Client: The target is a four-helix bundle protein from Gammaproteobacteria.

Its sequence is: MTTNQLPEIAKKAERLLIDIEQAVRGFVRYHKYTLGTDLRTQAMAIVRLCHRAWRDRSRQLHWVSELIWAIDELKLSLQLGSQLKAFKNFSQFERLIRAAEEVGRSAGGWKRQLHRKGQNSGTAPGRERAQILSGQATSTRGVNP

The starting design, a 90-residue minibinder, is: DDDLARLLRFFENDNVSADRVFRYLERLLRYLIRHPDDDDEGESVLESIRKLARVMIRYLRRTGDRRNARRFERLLRRVEAALRRARRRS

Predicted complex (target, then binder):
């Protein structure tokens, strides 16, 4: 998880942002300036939170928790877009929601790994880290979610 | 109807609040009212809001969330008024 290289979750988030930008270009103006603005802003925030969580090690659990919240916000906006017929077709929506879900699974795994480290390493330096119980860490020994 | 039911179950599983859906639909409605074009795209978007609001009212009544159901009922009346205004311009 913690390396000098950008983690895989950030790469997934960056791809998601690119795909969302491409989809928003096809929105009619009423969706482009409402839903489209939200989608782009939310996708950019997810990328920024991935980078912040990677760089601010003293508050990683806080930033990953914010990241999970931001992903849930994006997933809602995507679902609203589907219901409001903003996307070109269902396949375009489905590809985006699957990509958002993948980033979400990675963030959840990251959070669980950080919670285990905090329990195993004694006192965590930060505070505000919510009492977050993680599931087991499958395939999380790596540097990725 | 089946597609909608599947999507509503997604909202439930992700702890999506009716308030977030309402605020988005209200913002979209305000945008449409402030930009009163006579094109078919604006009317089509208003119809989409109407459909989703009706689904949300049915869901919220079924789950006992009367406060949010009334919010969506008021939103629906605003959408219908906007539709009438748009159709008079045509």
């Amino acid at each position: 998880m913690t390396t000098n290289q950008l983690p895989e979750i950030a790469k997934k988030a960056e791809r998601l942002l690119i795909d969302i930008e491409q989809a928003v270009r096809g929105f009619v103006r009423y969706h482009k300036y409402t839903l489209g603005t939200d989608l782009r802003t939310q996708a950019m925030a997810i990328v920024r939170l991935c980078h912040r969580a990677w760089r601010d090690r003293s508050r990683q659990l806080h930033w990953v928790s914010e990241l999970i919240w931001a992903i849930d916000e994006l997933k809602l906006s995507l679902q609203l877009g589907s219901q409001l017929k903003a996307f070109k077709n269902f396949s375009q929506f489905e590809r985006l929601i699957r990509a958002a879900e993948e980033v979400g699974r990675s963030a959840g795994g990251w959070k669980r790994q950080l919670h285990r480290k905090g329990q195993n390493s004694g006192t965590a330096p930060g505070r505000e880290r919510a009492q977050i119980l993680s599931g087991q860490a499958t395939s999380t020994r790596g540097v990725n979610p | 109807d089946d597609d909608l039911a599947r999507l509503l179950r997604f909202f439930e599983n992700d702890n999506v609040s009716a308030d977030r859906v309402f605020r988005y639909l209200e913002r979209l409605l305000r945008y449409l009212i402030r930009h009163p074009d006579d094109d078919d795209e604006g009317e089509s978007v208003l119809e989409s809001i109407r459909k989703l609001a009706r689904v949300m009212i049915r869901y919220l009544r079924r789950t006992g969330d009367r406060r949010n159901a009334r919010r969506f009922e008021r939103l629906l009346r605003r959408v219908e008024a906007a539709l009438r205004r748009a159709r008079r311009r045509s």

What site does it cover?

Consultant: A mostly helical face. Target L35, L76, L80 and L84 form a hydrophobic patch, with Y30 and T34 to one side and Q79 and Q83 to the other. Charged target residues, including R29, D38, E73 and K75, line the rim. The binder lays helix 2 across this face, flanked by helices 1 and 3. All structures and changes in binding discussed here are computed predictions, not measurements.

Client: How does the first trial, L28V/D39P, compare with the starting design?

Consultant: It ranks worse. Binder L28, in helix 2, rests against target Y30 and T34, while the shorter valine reaches only T34. In the binder's loop, D39 grazes target R29 and Y30, and proline makes no lasting contact. Binder D37 also loses its hydrogen bond to target Y30. Either replacement could be responsible. The starting design remains the parent, the best so far, on which the next trial builds.

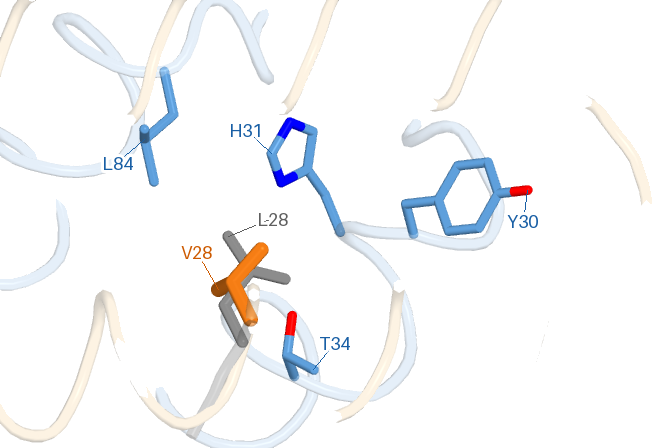
Binder L28V is shown with target Y30, H31, T34 and L84, with the old side chain gray, the new one orange and target residues blue. Dashes in these pictures mark polar contacts in a single prediction; some don't hold up in repeat predictions, and the text doesn't count them.

Client: What about L52Q, in helix 3?

Consultant: Predicted binding is reduced. Leucine touches target Q83 and L84, but glutamine keeps only Q83. The binder shifts, losing the salt bridge from its D14 to target K75 and the contact from its V16 to target L76. A polar amide is probably a poor partner for target L84.

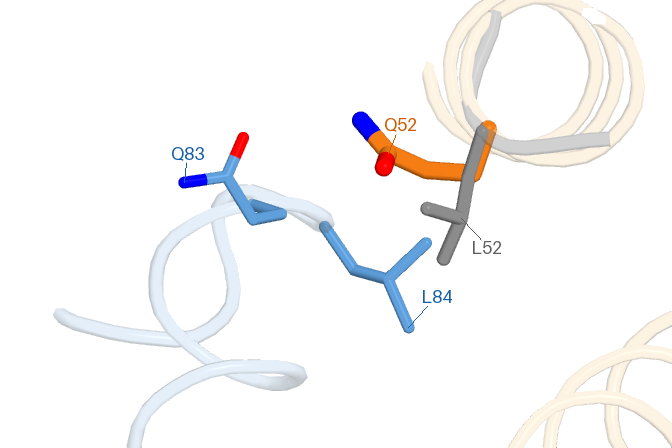
Binder L52Q is shown with target Q83 and L84, the old binder overlaid on the new pose.

Client: And Y24W/S48F?

Consultant: That ranks far worse. In the parent, Y24 of helix 2 nestles among target T34, L35, L80 and L84, hydrogen bonding to T34 and the backbone of L35. Binder S48, in helix 3, meets target L84. The variant cannot be placed reliably, so its contacts are unknown. Crowding by either larger ring is plausible.

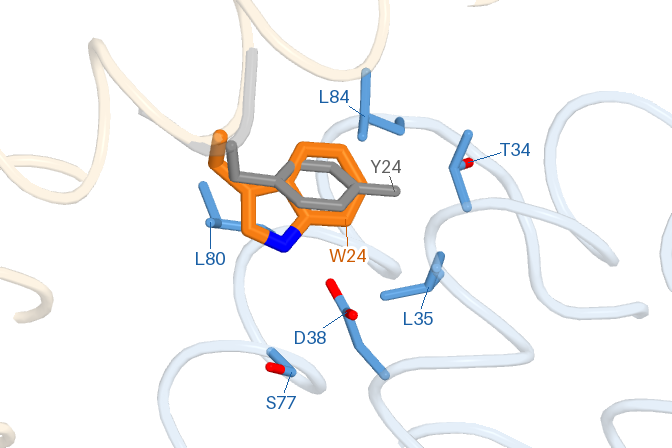
Binder Y24W is shown with target T34, L35, D38, S77, L80 and L84.

Client: What happens with L4S/S48F?

Consultant: Predicted binding is greatly reduced. Serine gives up the faint contact between binder L4, in helix 1, and target Q83. Binder F48 reaches target Q83 as well as L84, but helix 2 loses packing: binder R20, V21 and L25 part from target L76, L80 and L84, respectively. The ring may prop the interface open, although S48F is not isolated here.

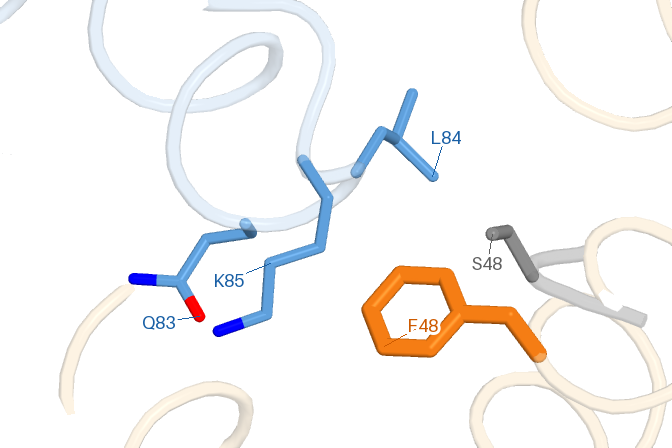
Binder S48F is shown with target Q83, L84 and K85.

Client: How does L32I fare?

Consultant: It ranks better and becomes the parent. Both leucine and isoleucine at this helix 2 position lie against target Y30, and elsewhere binder D14 loses its salt bridge to target K75. Isoleucine's different branching might fit the ring better, but the contacts do not explain the gain.

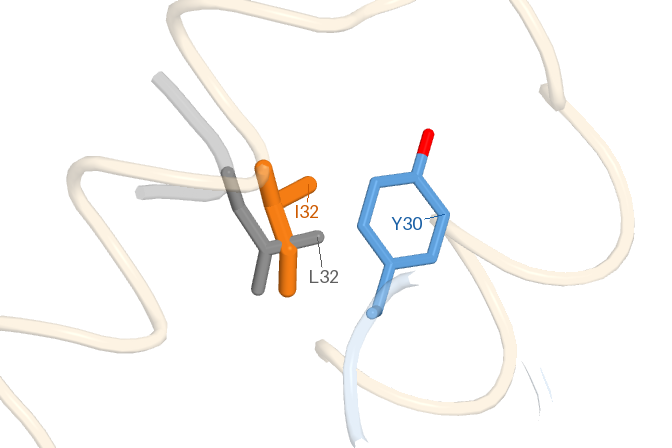
Binder L32I is shown beside target Y30.

Client: What does P36I/S48M do?

Consultant: It is expected to hurt. Binder loop position 36 only brushes target Y30 with either side chain. Methionine keeps serine's contact with target L84 and adds K85, while binder Y31 and H35 gain contacts around target R29 and Y30. These additions leave the decline unexplained, and neither replacement can be singled out.

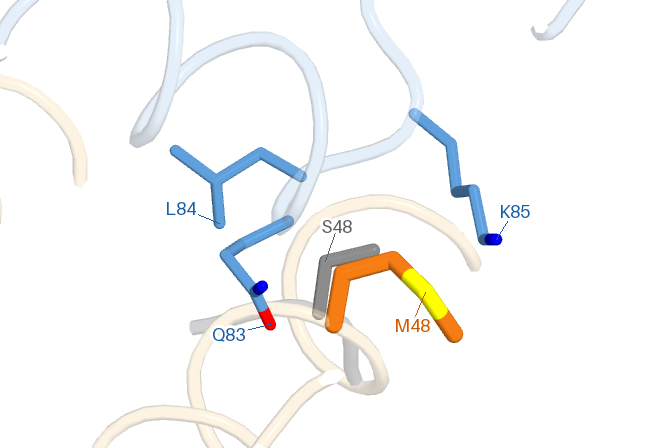
Binder S48M is shown with target Q83, L84 and K85.

Client: And L52A?

Consultant: This ranks worse than the parent. Where leucine meets target Q83 and L84, alanine scarcely reaches L84. Binder Y24 also loses its hydrogen bond and packing with target T34. Together with L52Q, this suggests that binder position 52 needs both reach and hydrophobic character.

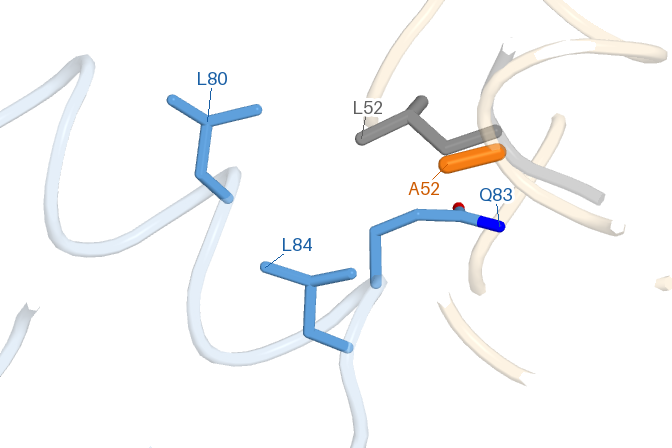
Binder L52A is shown with target L80, Q83 and L84.

Client: What about L4Y/L7F, in helix 1?

Consultant: Predicted binding is improved, and both replacements join L32I in the parent. Beforehand, binder L4 only skims target Q83, and binder L7 only skims target Q79. Now the tyrosine settles against target Q83, and the phenylalanine spans Q79, L80 and Q83. The larger rings seem to fill space between helix 1 and the target, though their separate contributions are unknown.

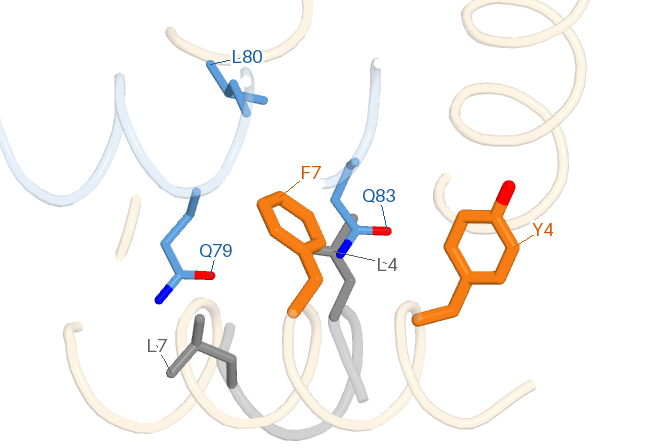
Binder L4Y/L7F is shown with target Q79, L80 and Q83, the old binder overlaid on the new pose.

Client: How does L25F/D38N compare?

Consultant: It ranks far worse. Binder position 25, in helix 2, switches from target L84 to L80. In this parent, the binder's loop residue D38 touches target R29 and Y30 and forms a salt bridge with R29, all of which neutral asparagine loses. Binder Y24's hydrogen bond to target T34 goes too. Extra bulk, lost charge or both may be the cause.

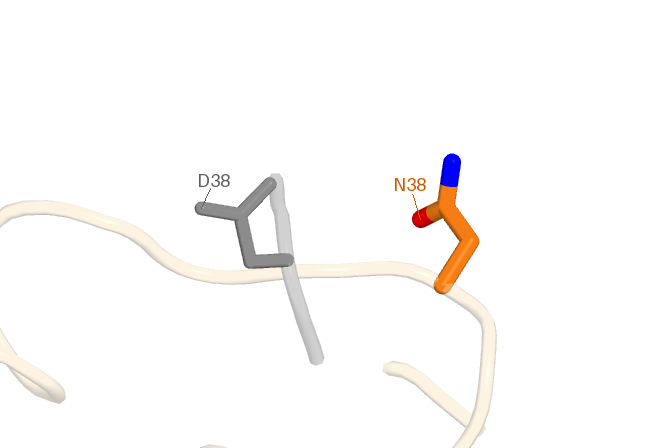
Binder D38N is shown with the old binder overlaid on the new pose and no target residue near enough to draw.

Client: What comes of R20Q/Y24L?

Consultant: The pair is expected to help, and both carry forward into the parent. In helix 2, binder R20 forms a salt bridge with target E73 and touches L76. Glutamine touches both and hydrogen bonds to target S77 and the backbone of E73. Binder L24 gives up tyrosine's hydrogen bonds and its contact with target L84, but retains T34, L35 and L80. Binder F7 now reaches target L76, and binder L28 reaches target L84. Smaller side chains may let the helix seat more snugly, but the credit belongs to the pair.

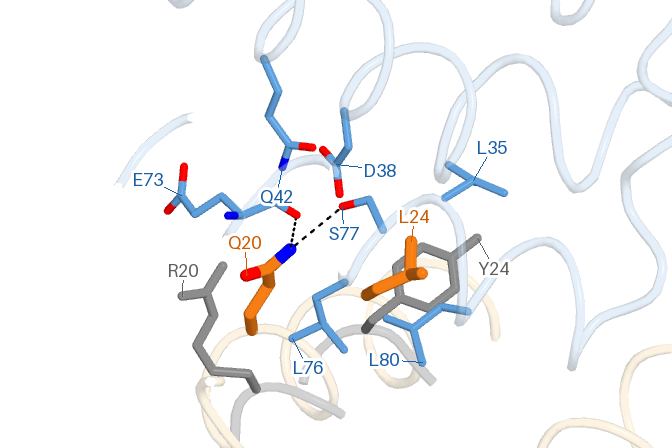
Binder R20Q/Y24L is shown with target L35, D38, Q42, E73, L76, S77 and L80.

Client: And G42A, in helix 3?

Consultant: Predicted binding is essentially unchanged, so the parent keeps glycine. Alanine's methyl group turns a marginal contact with target Y30 into a definite one, which apparently adds little.

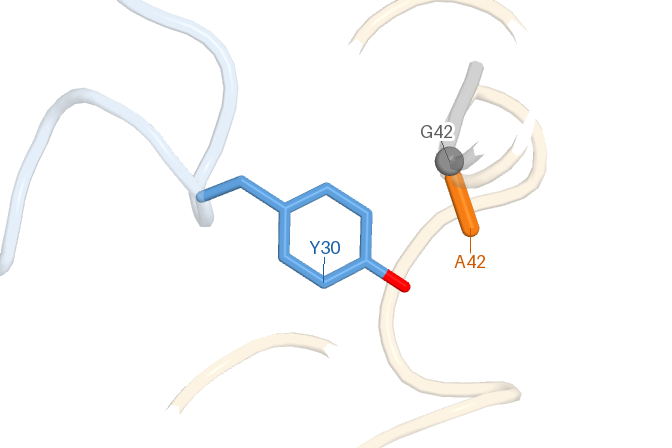
Binder G42A is shown beside target Y30.

Client: What does S48R do?

Consultant: It ranks about the same and is not kept. Arginine retains the contact with target L84 and adds K85, while binder D3 loses its backbone hydrogen bond to target Q83 and its salt bridge to target K85. A long side chain can therefore fit here, so size alone cannot explain the trials containing S48F or S48M.

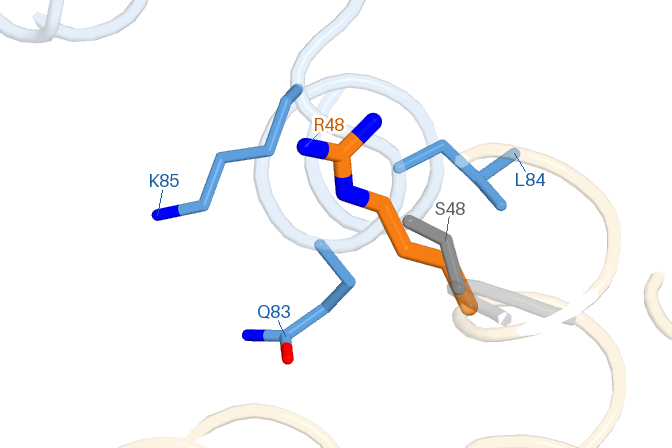
Binder S48R is shown with target Q83, L84 and K85.

Client: How about R27K, in helix 2?

Consultant: It is expected neither to help nor to hurt, and the parent stands. Both side chains form a salt bridge with target D38. Lysine leans on target T34 where arginine hydrogen bonds to its backbone, and binder F7 loses contact with target Q79. The shared positive charge may be what matters.

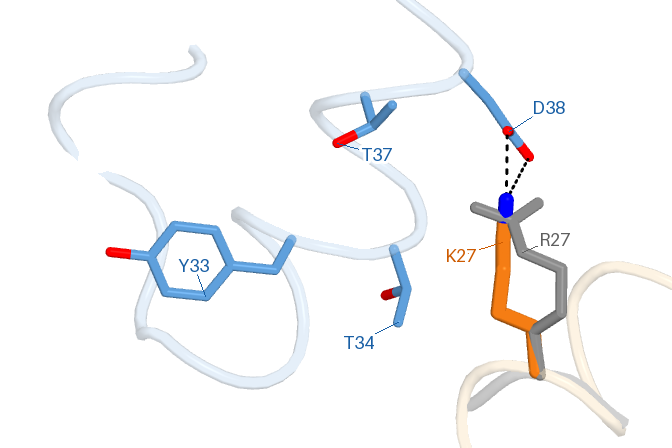
Binder R27K is shown with target Y33, T34, T37 and D38.

Client: What is the outcome for N13D/V21L?

Consultant: Predicted binding is sharply reduced. Binder position 13, in helix 1, has no stable target contact either way. In helix 2, binder V21 sits against target L76 and L80, whereas leucine keeps only L80. Binder D3 loses its links to target Q83 and K85, and binder F7 also leaves target Q83. The longer leucine may disturb the fit, though the added charge could contribute.

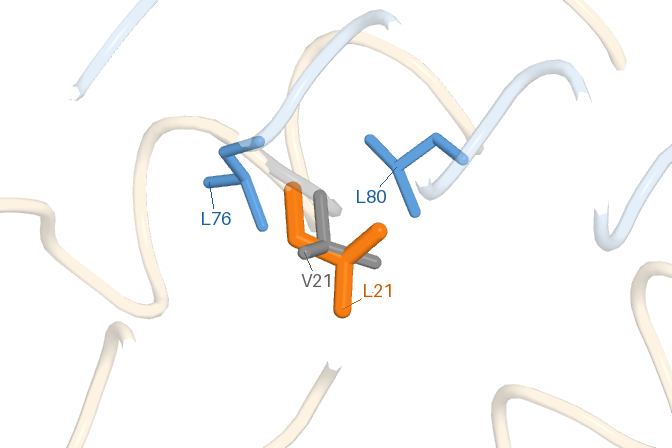
Binder V21L is shown with target L76 and L80.

Client: And V21L/S48R?

Consultant: It ranks far worse. Binder L21 again misses target L76, while binder R48 adds target K85 to L84. Binder F7 loses target L80, and binder L25 moves from target L84 to L80. Since S48R alone is neutral in this parent, V21L is the likely cause.

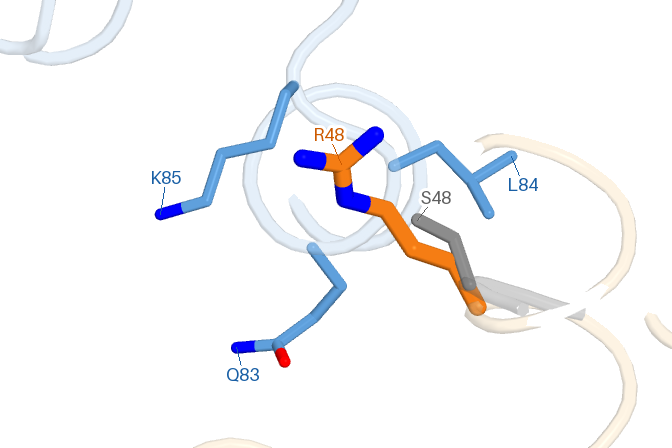
Binder S48R is shown with target Q83, L84 and K85.

Client: Where does R27K/D38E rank?

Consultant: About level with the parent, so neither replacement is kept. Lysine again preserves the salt bridge to target D38. The binder's own D38 has no persistent target contact in this parent, and neither does glutamate, which fits the lack of effect.

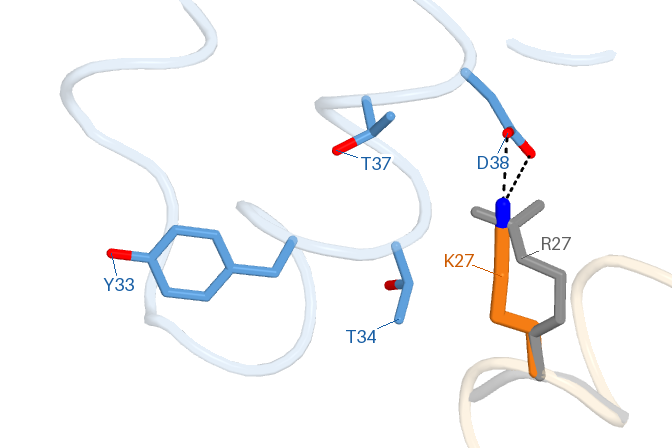
Binder R27K is shown with target Y33, T34, T37 and D38.

Client: What about F11M/V21L?

Consultant: It is expected to hurt considerably. Binder F11, in helix 1, grazes target L76, and methionine makes no regular contact. Binder L21 keeps both of valine's partners, target L76 and L80, so losing L76 cannot be the general explanation. Every trial containing V21L ranks far worse, suggesting a preference for valine's compact shape, though the contacts here do not show why.

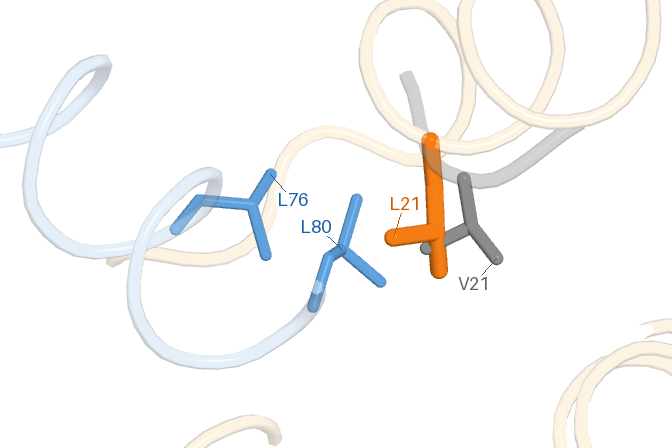
Binder V21L is shown with target L76 and L80.

Client: Which design is best overall?

Consultant: The one carrying L4Y/L7F/R20Q/Y24L/L32I. It ranks far better than the start, and its interface is predicted with confidence.

Its sequence is: DDDYARFLRFFENDNVSADQVFRLLERLLRYIIRHPDDDDEGESVLESIRKLARVMIRYLRRTGDRRNARRFERLLRRVEAALRRARRRS

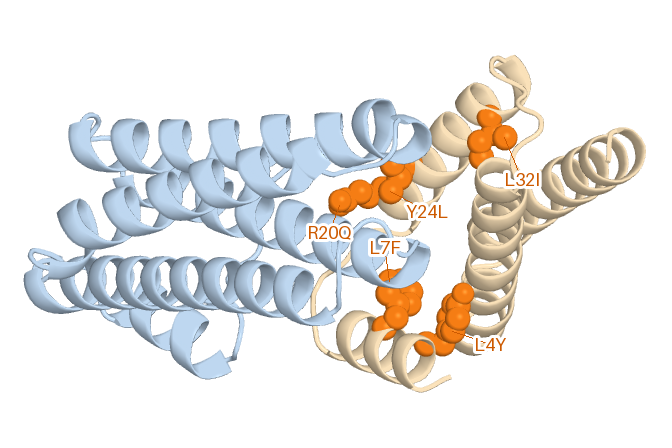
The whole final complex is shown with the target pale blue, the binder pale orange and side chains that differ from the start as orange spheres.

Client: What does this target want from a binder?

Consultant: The predictions favor a closely fitted aliphatic center on helix 2, with binder V21, L24, L25 and L28 covering the target's leucine patch, and binder Y31 and I32 against target Y30. On the flanks, they favor the binder's aromatic pair Y4 and F7 near target Q83, and leucine over alanine or glutamine at binder position 52.

At the polar rim, they favor binder Q20, introduced together with L24, hydrogen bonding to target E73 and S77. Either arginine or lysine at binder position 27 suits target D38.

They argue most clearly against leucine at binder position 21 and a small or polar residue at 52. Binder Y24W, L25F, L28V, S48F and S48M also deserve caution, though each appears only alongside another replacement. Extra contact alone is no guarantee: the predictions favor added bulk where helix 1 falls short of the target, and moderate side chains where helix 2 already fits.